Side-chain swaps in a nanobody against a PilZ domain-containing protein

The target is a PilZ domain-containing protein from Acidobacteriota, possibly a single domain of it: MSERKIRAYVDIPTHLGPDVTMNQTITNISLSGCLVITGTQLNVGSTLSLSIPVSGGKLLRLKGRVVREHRQDGYGIGFEEMPDKDRRELALLIAETDERELT

The starting nanobody, numbered sequentially along its chain: QVQLQESGGGLVQAGGSLRLSCTASGRTSNIDIMGWFRQAPGKDREFVAAINWGGGSTDNAGSVKGRFTISRDNAKNTVYLQMNSLKPEDTAVYYCAAFVKSGRRRPSITLYWGQGTQVTVSS

The two are predicted to dock like this:
Amino acid sequence: MSERKIRAYVDIPTHLGPDVTMNQTITNISLSGCLVITGTQLNVGSTLSLSIPVSGGKLLRLKGRVVREHRQDGYGIGFEEMPDKDRRELALLIAETDERELT
Amino acid sequence: QVQLQESGGGLVQAGGSLRLSCTASGRTSNIDIMGWFRQAPGKDREFVAAINWGGGSTDNAGSVKGRFTISRDNAKNTVYLQMNSLKPEDTAVYYCAAFVKSGRRRPSITLYWGQGTQVTVSS
């Protein structure tokens, strides 16, 4: 789990119009989930997509579900099953953002 | 719980080749992903290559594509990095990384690092 704060695009489906895309802070990213810090009300059980900037100017797109409220302005997100390629990309992001000193 | 031991680093002339190895020991029954990262003096750690343990799919950083190949031997819990057409810019300490699944009731994935092996490419 990485505690580093990361900026990501969060796409929230709407019933009446186009999806809402927000640039939000995420933290505590792991291979299974993360925390999204947002002032926007999200519904537990709803789905969303995250697009996370990674090396090379690319976006890692993940699908997730809101699994809990965390305090007043955060939500725990559980990631849906993903292809091996996407799992590998997420693992690389976690390793690149791991702040542990190696020397 | 898991120890990673790199080997195979050294001094090589530009254009040369090296093969790095990393062997995982300890509680290794659920390795998920293994890979290589490198860090040159004064620079941030950067991704080099990774392999999914179960399916064997791989990825490489753009800067090493076509020159480096990652592979694995599941029976030995070992990952390899074949490094061809080496350039002075490849000079760095190379670190093995492993994501290992643990726990039964609340499974978690733990990131382990090796101690590193120096690769020096002279011009």

Every structure and change in binding described here is predicted rather than measured.

1. The first round makes two swaps in the binder's CDR3 loop, V100D and R106H, where neither old residue holds a steady contact with the target. Relative to the starting design, the pair is predicted to strengthen the association greatly, and this variant becomes the incumbent. Asp100 grazes the target's Leu31, and His106 rests against its Met1. The pose also shifts, bringing the binder's Asp32 and Ile33 onto Leu31, which may matter more than either new side chain's own contact.

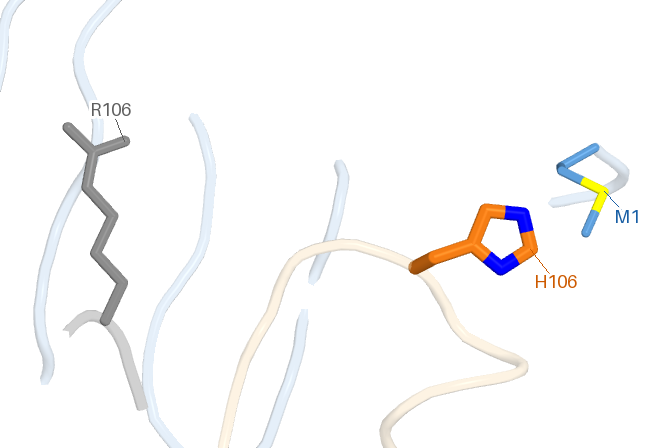
R106H beside the target's Met1, with the old binder laid onto the new pose, the old side chain gray, the new one orange and the target blue. Throughout, dashed lines are the polar contacts of just the one model drawn; the discussion ignores those that don't recur across predictions.

2. Next come R104G and R105Y in CDR3. Arg104 lies against the target's Gly33 and Cys34, close to the like-charged Arg68, while Arg105 brushes its Asn28. Adding these swaps should make binding tighter, and both are carried forward. Gly104 forms backbone hydrogen bonds with the target's Ser30 and Ser32. Tyr105 forms one with Asn28 and settles against Cys34, Val67, Arg68 and Gly76. Less charge repulsion and a ring covering that patch could both contribute.

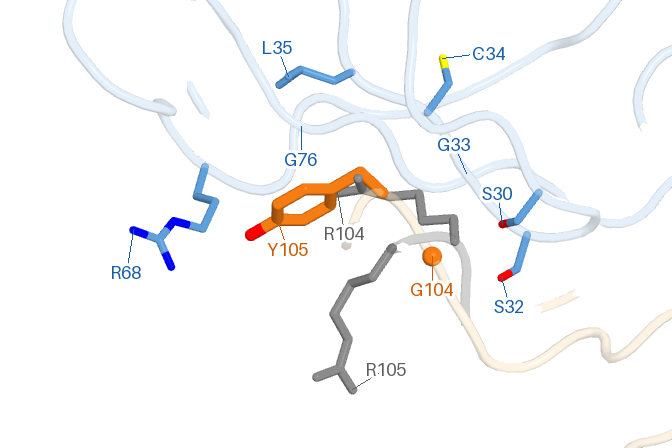
R104G and R105Y among target residues including Ser30, Ser32, Cys34 and Arg68.

3. This round pairs A50E in CDR2 with G104Y. Ala50 just reaches the target's Arg88, and Gly104 bonds to its two serines. Predicted affinity after these swaps: sharply reduced. Glu50 makes salt bridges to the target's Arg87 and Arg88 but sits near its acidic Asp84, and Tyr104 has no stable contact. The binder docks differently, so the new bridges probably come at the cost of a better overall fit.

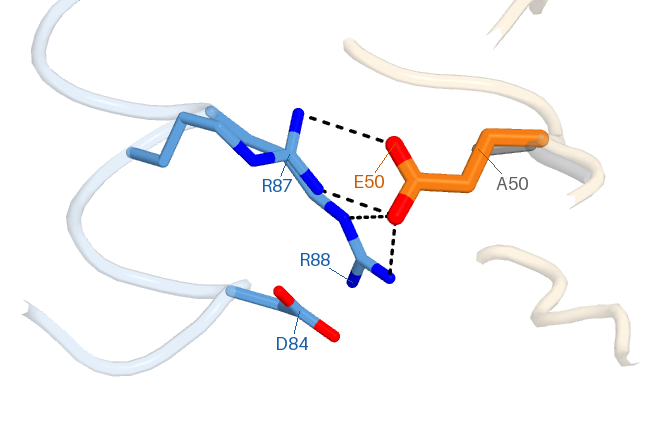
A50E with the target's Asp84, Arg87 and Arg88, the old binder laid onto the new pose.

4. N52H changes a CDR2 residue that touches the target's Asp84 and hydrogen-bonds to Arg88. L111G changes a CDR3 leucine lying across the target's Ile94, Ala95 and Asp98. Relative to the incumbent, the modelled association is much weaker. No reliable pose emerges, though losing the leucine's nonpolar bulk and disturbing the Arg88 bond are both plausible causes.

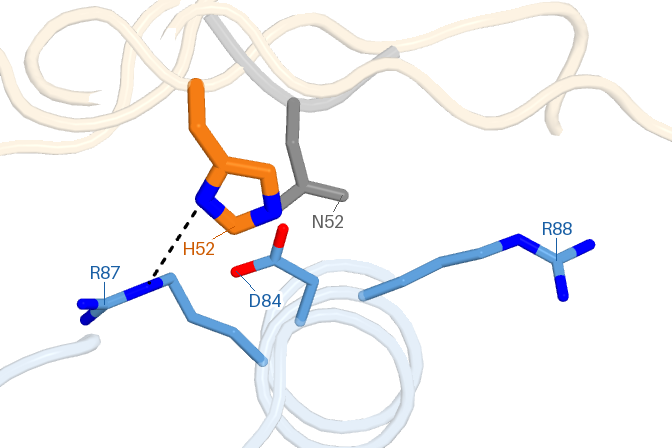
N52H near the target's Asp84, Arg87 and Arg88.

5. S102D and Y105D put two acids into CDR3, where Ser102 skims the target's Ser32 and Tyr105 covers its Cys34 patch. Adding them should make binding weaker. Asp102 makes only glancing contacts, while Asp105 keeps the Asn28 bond but leaves the patch to hydrogen-bond with the target's His70. That polar contact seems a poor replacement for the ring's packing.

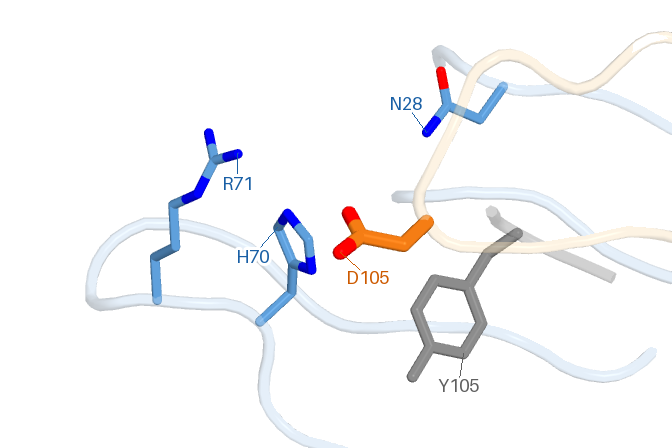
Y105D with the target's Asn28, His70 and Arg71, the old binder laid onto the new pose.

6. T58E alters a CDR2 residue at the edge of the target's Arg88, and Y105W enlarges the ring on the Cys34 patch. Expected affinity after these swaps: about unchanged, so the incumbent stays. Glu58 remains peripheral. Trp105 keeps most of the tyrosine's target contacts, trading Val67 for Leu35, which suggests that either aromatic suits this surface.

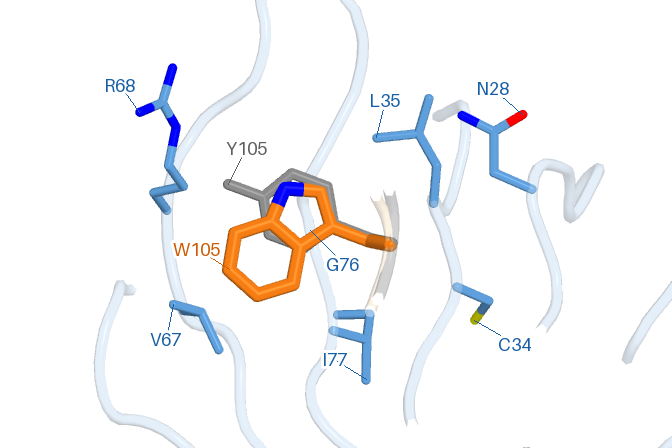
Y105W among target residues including Cys34, Leu35, Val67 and Arg68.

7. D32L replaces the CDR1 aspartate that forms a salt bridge with the target's Arg87. F99Y adds a hydroxyl to a CDR3 ring nestled among the target's Leu31, Ala91, Ile94 and Ala95. Relative to the incumbent, the pair greatly weakens the computed association, and the binder cannot be placed with confidence. The cause could be the missing charge, a polar group in a nonpolar pocket, or both.

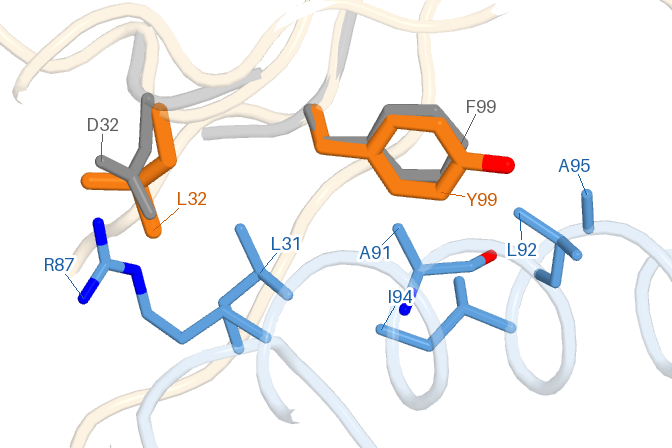
F99Y and D32L near the target's Leu31, Arg87, Ala91 and Ile94, the variant laid onto the earlier pose.

8. G55L and D59K both fall in CDR2. Gly55 lightly contacts the target's Asp84, and Asp59 forms a salt bridge with its Arg88. Adding these swaps should make binding far weaker. There is no trustworthy pose to inspect, but lysine would turn an attraction to Arg88 into a repulsion, and leucine may strain the loop.

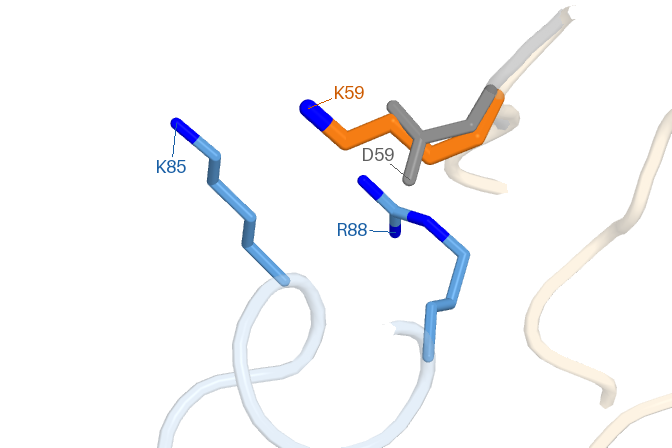
D59K with the target's Lys85 and Arg88, the variant laid onto the earlier pose.

9. W53V changes a CDR2 residue with no lasting target contact, and G104S changes the glycine bonded to the target's Ser30 and Ser32. Predicted affinity afterward: essentially unchanged, and neither swap is kept. Neither new residue engages the target steadily, and the binder's Tyr105 loses its Asn28 bond. These backbone hydrogen bonds may therefore be dispensable, unless Val53 somehow compensates.

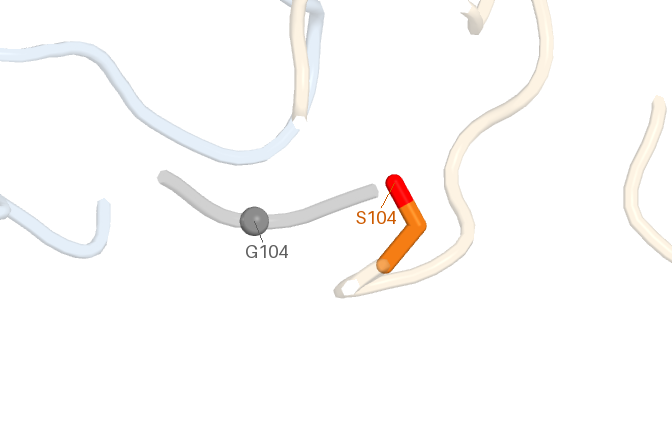
G104S, with the old binder laid onto the new pose and no target residue near enough to draw.

10. G104T revisits that glycine, alongside L111D at the leucine touching the target's Ile94, Ala95 and Asp98. Relative to the incumbent, the predicted association weakens greatly. Thr104 only grazes the target's Ser32. Asp111 gains a salt bridge to the target's Arg4 but sits near its Asp98, and the binder's framework residues Arg45 and Tyr95 lose hold of the target's Leu102. An acid probably fits badly beside both nonpolar residues and another acid.

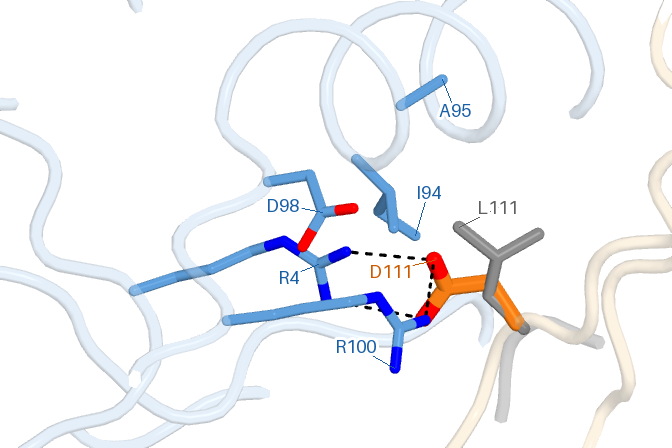
L111D with the target's Arg4, Ile94, Ala95, Asp98 and Arg100.

11. G104R restores the original arginine beside the target's serines, and Y105P puts proline in place of the tyrosine on the Cys34 patch. Adding both should loosen binding. Arg104 keeps a backbone bond to the target's Ser32, but Pro105 touches only its Val67. Reduced coverage of the patch is a likely cause, and proline may also reshape the loop.

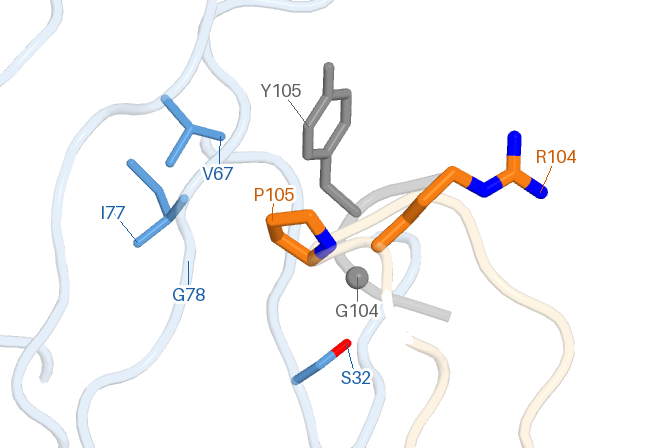
Y105P and G104R with the target's Ser32, Val67, Ile77 and Gly78, the old binder laid onto the new pose.

12. G55D changes the glycine next to the target's Asp84, and T110L changes a CDR3 threonine resting on its Ser30. Computed affinity after these swaps: greatly reduced. Asp55 presses against Asp84, while Leu110 hardly reaches Ser30. Repulsion between the acids is a reasonable explanation, though the looser Ser30 contact may share the blame.

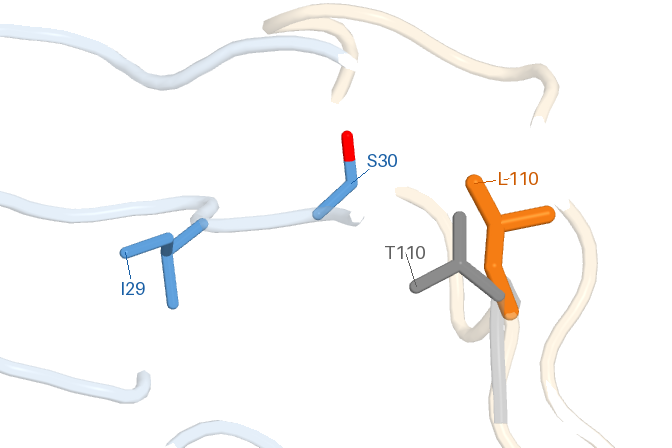
T110L beside the target's Ile29 and Ser30.

13. Y105R replaces the ring on the Cys34 patch, and L111M replaces the leucine on the target's Ile94 and Ala95. Relative to the incumbent, they weaken the modelled association. Met111 preserves the leucine's contacts, whereas Arg105 is left against the target's like-charged Arg68. That points toward position 105, although the swaps are not tested separately.

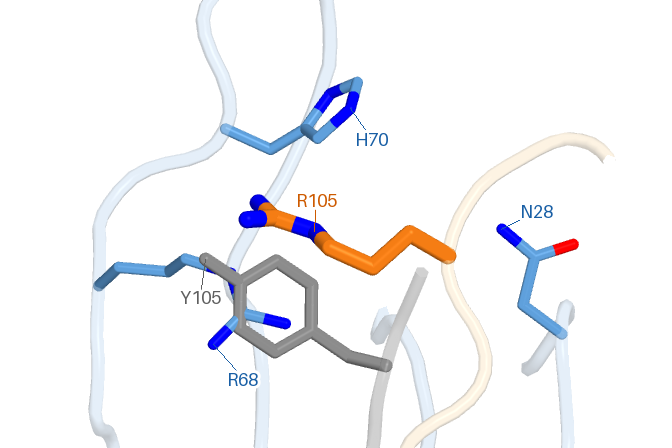
Y105R with the target's Asn28, Arg68 and His70, the old binder laid onto the new pose.

14. I33A shortens a CDR1 side chain touching the target's Leu31, Arg87, Arg88 and Ala91, while P107L replaces a CDR3 proline that brushes its Asn28. Adding the pair should make binding much weaker. The pose is too uncertain to read. Alanine may leave a gap at the interface, and removing proline may make CDR3 floppier.

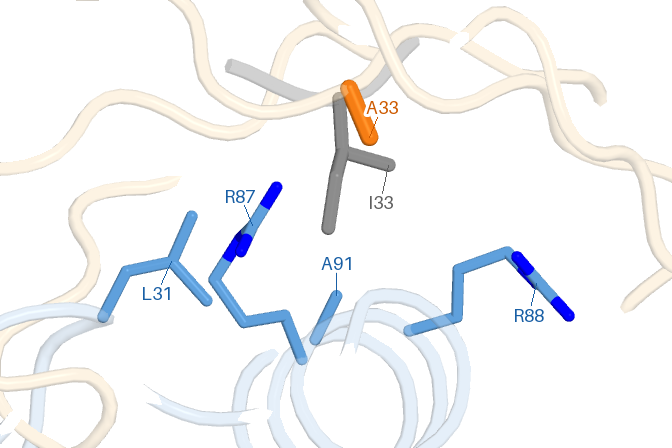
I33A with the target's Leu31, Arg87, Arg88 and Ala91, the variant laid onto the earlier pose.

15. D32Y and N52Y put tyrosines in place of the binder's partners for the target's Arg87 and Arg88. Expected affinity after these swaps: reduced. The binder adopts another pose, with Tyr32 on the target's Ala91 and Ala95, and Tyr52 on its Ser30, Leu31 and Ile94. These contacts apparently do not make up for the original arginine pairings.

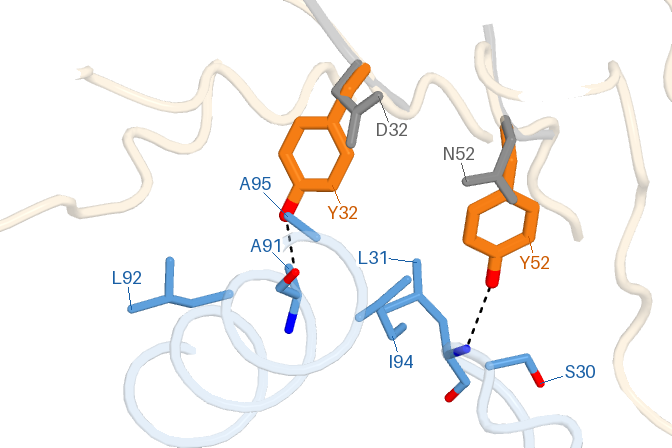
N52Y and D32Y near the target's Ser30, Leu31, Ala91, Ile94 and Ala95, the old binder laid onto the new pose.

16. K101T changes a CDR3 lysine that leans on the target's Leu31 and makes a backbone bond to Ser32, and Y105A changes the tyrosine on the Cys34 patch. Relative to the incumbent, the predicted association is far weaker. Thr101 keeps the bond but leaves Leu31, and Ala105 has no steady contact. Both side chains are probably too short to supply the earlier packing.

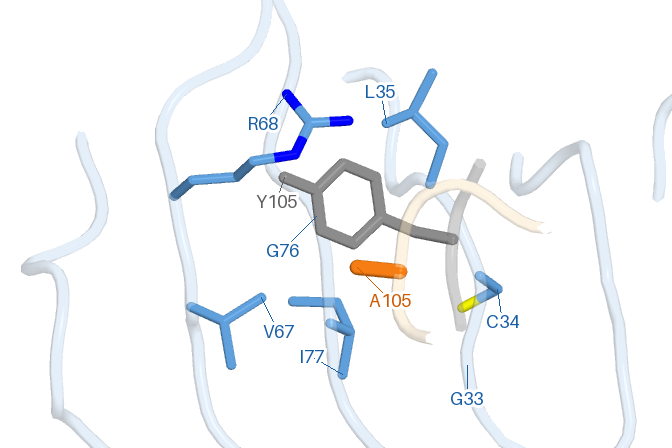
Y105A with target residues including Cys34, Val67, Arg68 and Gly76.

The best design comes from round 2 and carries V100D, R104G, R105Y and R106H. It is predicted to bind far better than the start, with moderate confidence in the modelled interface.

Its sequence: QVQLQESGGGLVQAGGSLRLSCTASGRTSNIDIMGWFRQAPGKDREFVAAINWGGGSTDNAGSVKGRFTISRDNAKNTVYLQMNSLKPEDTAVYYCAAFDKSGGYHPSITLYWGQGTQVTVSS

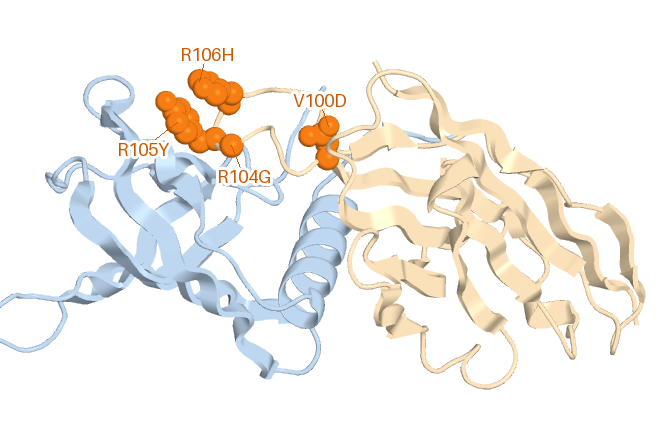
The final complex, with the target pale blue, the binder pale orange and the side chains that differ from the start as orange spheres.

What does this target want? Because every swap comes paired, the lesson for each position is an inference. The predictions favor nonpolar bulk at binder positions 33, 99 and 111, as Ile, Phe and Leu, against the target's Leu31 and its helical Ala91, Ile94 and Ala95. They also favor a large aromatic, Tyr or Trp, at binder position 105 to cover the Cys34 patch, with a small Gly or Ser at 104. The binder's framework residues Arg45, Tyr95 and Trp113 hold the target's Leu102, though no round varies them.

Around the target's Arg87 and Arg88, the predictions favor keeping the binder's acidic Asp32 and Asp59 and its polar Asn52. They disfavor trimming the packing side chains, placing acids beside the target's Asp84 or Asp98, and placing positive charges beside its Arg68 or Arg88. A new salt bridge does not appear to be worth a disturbed fit elsewhere.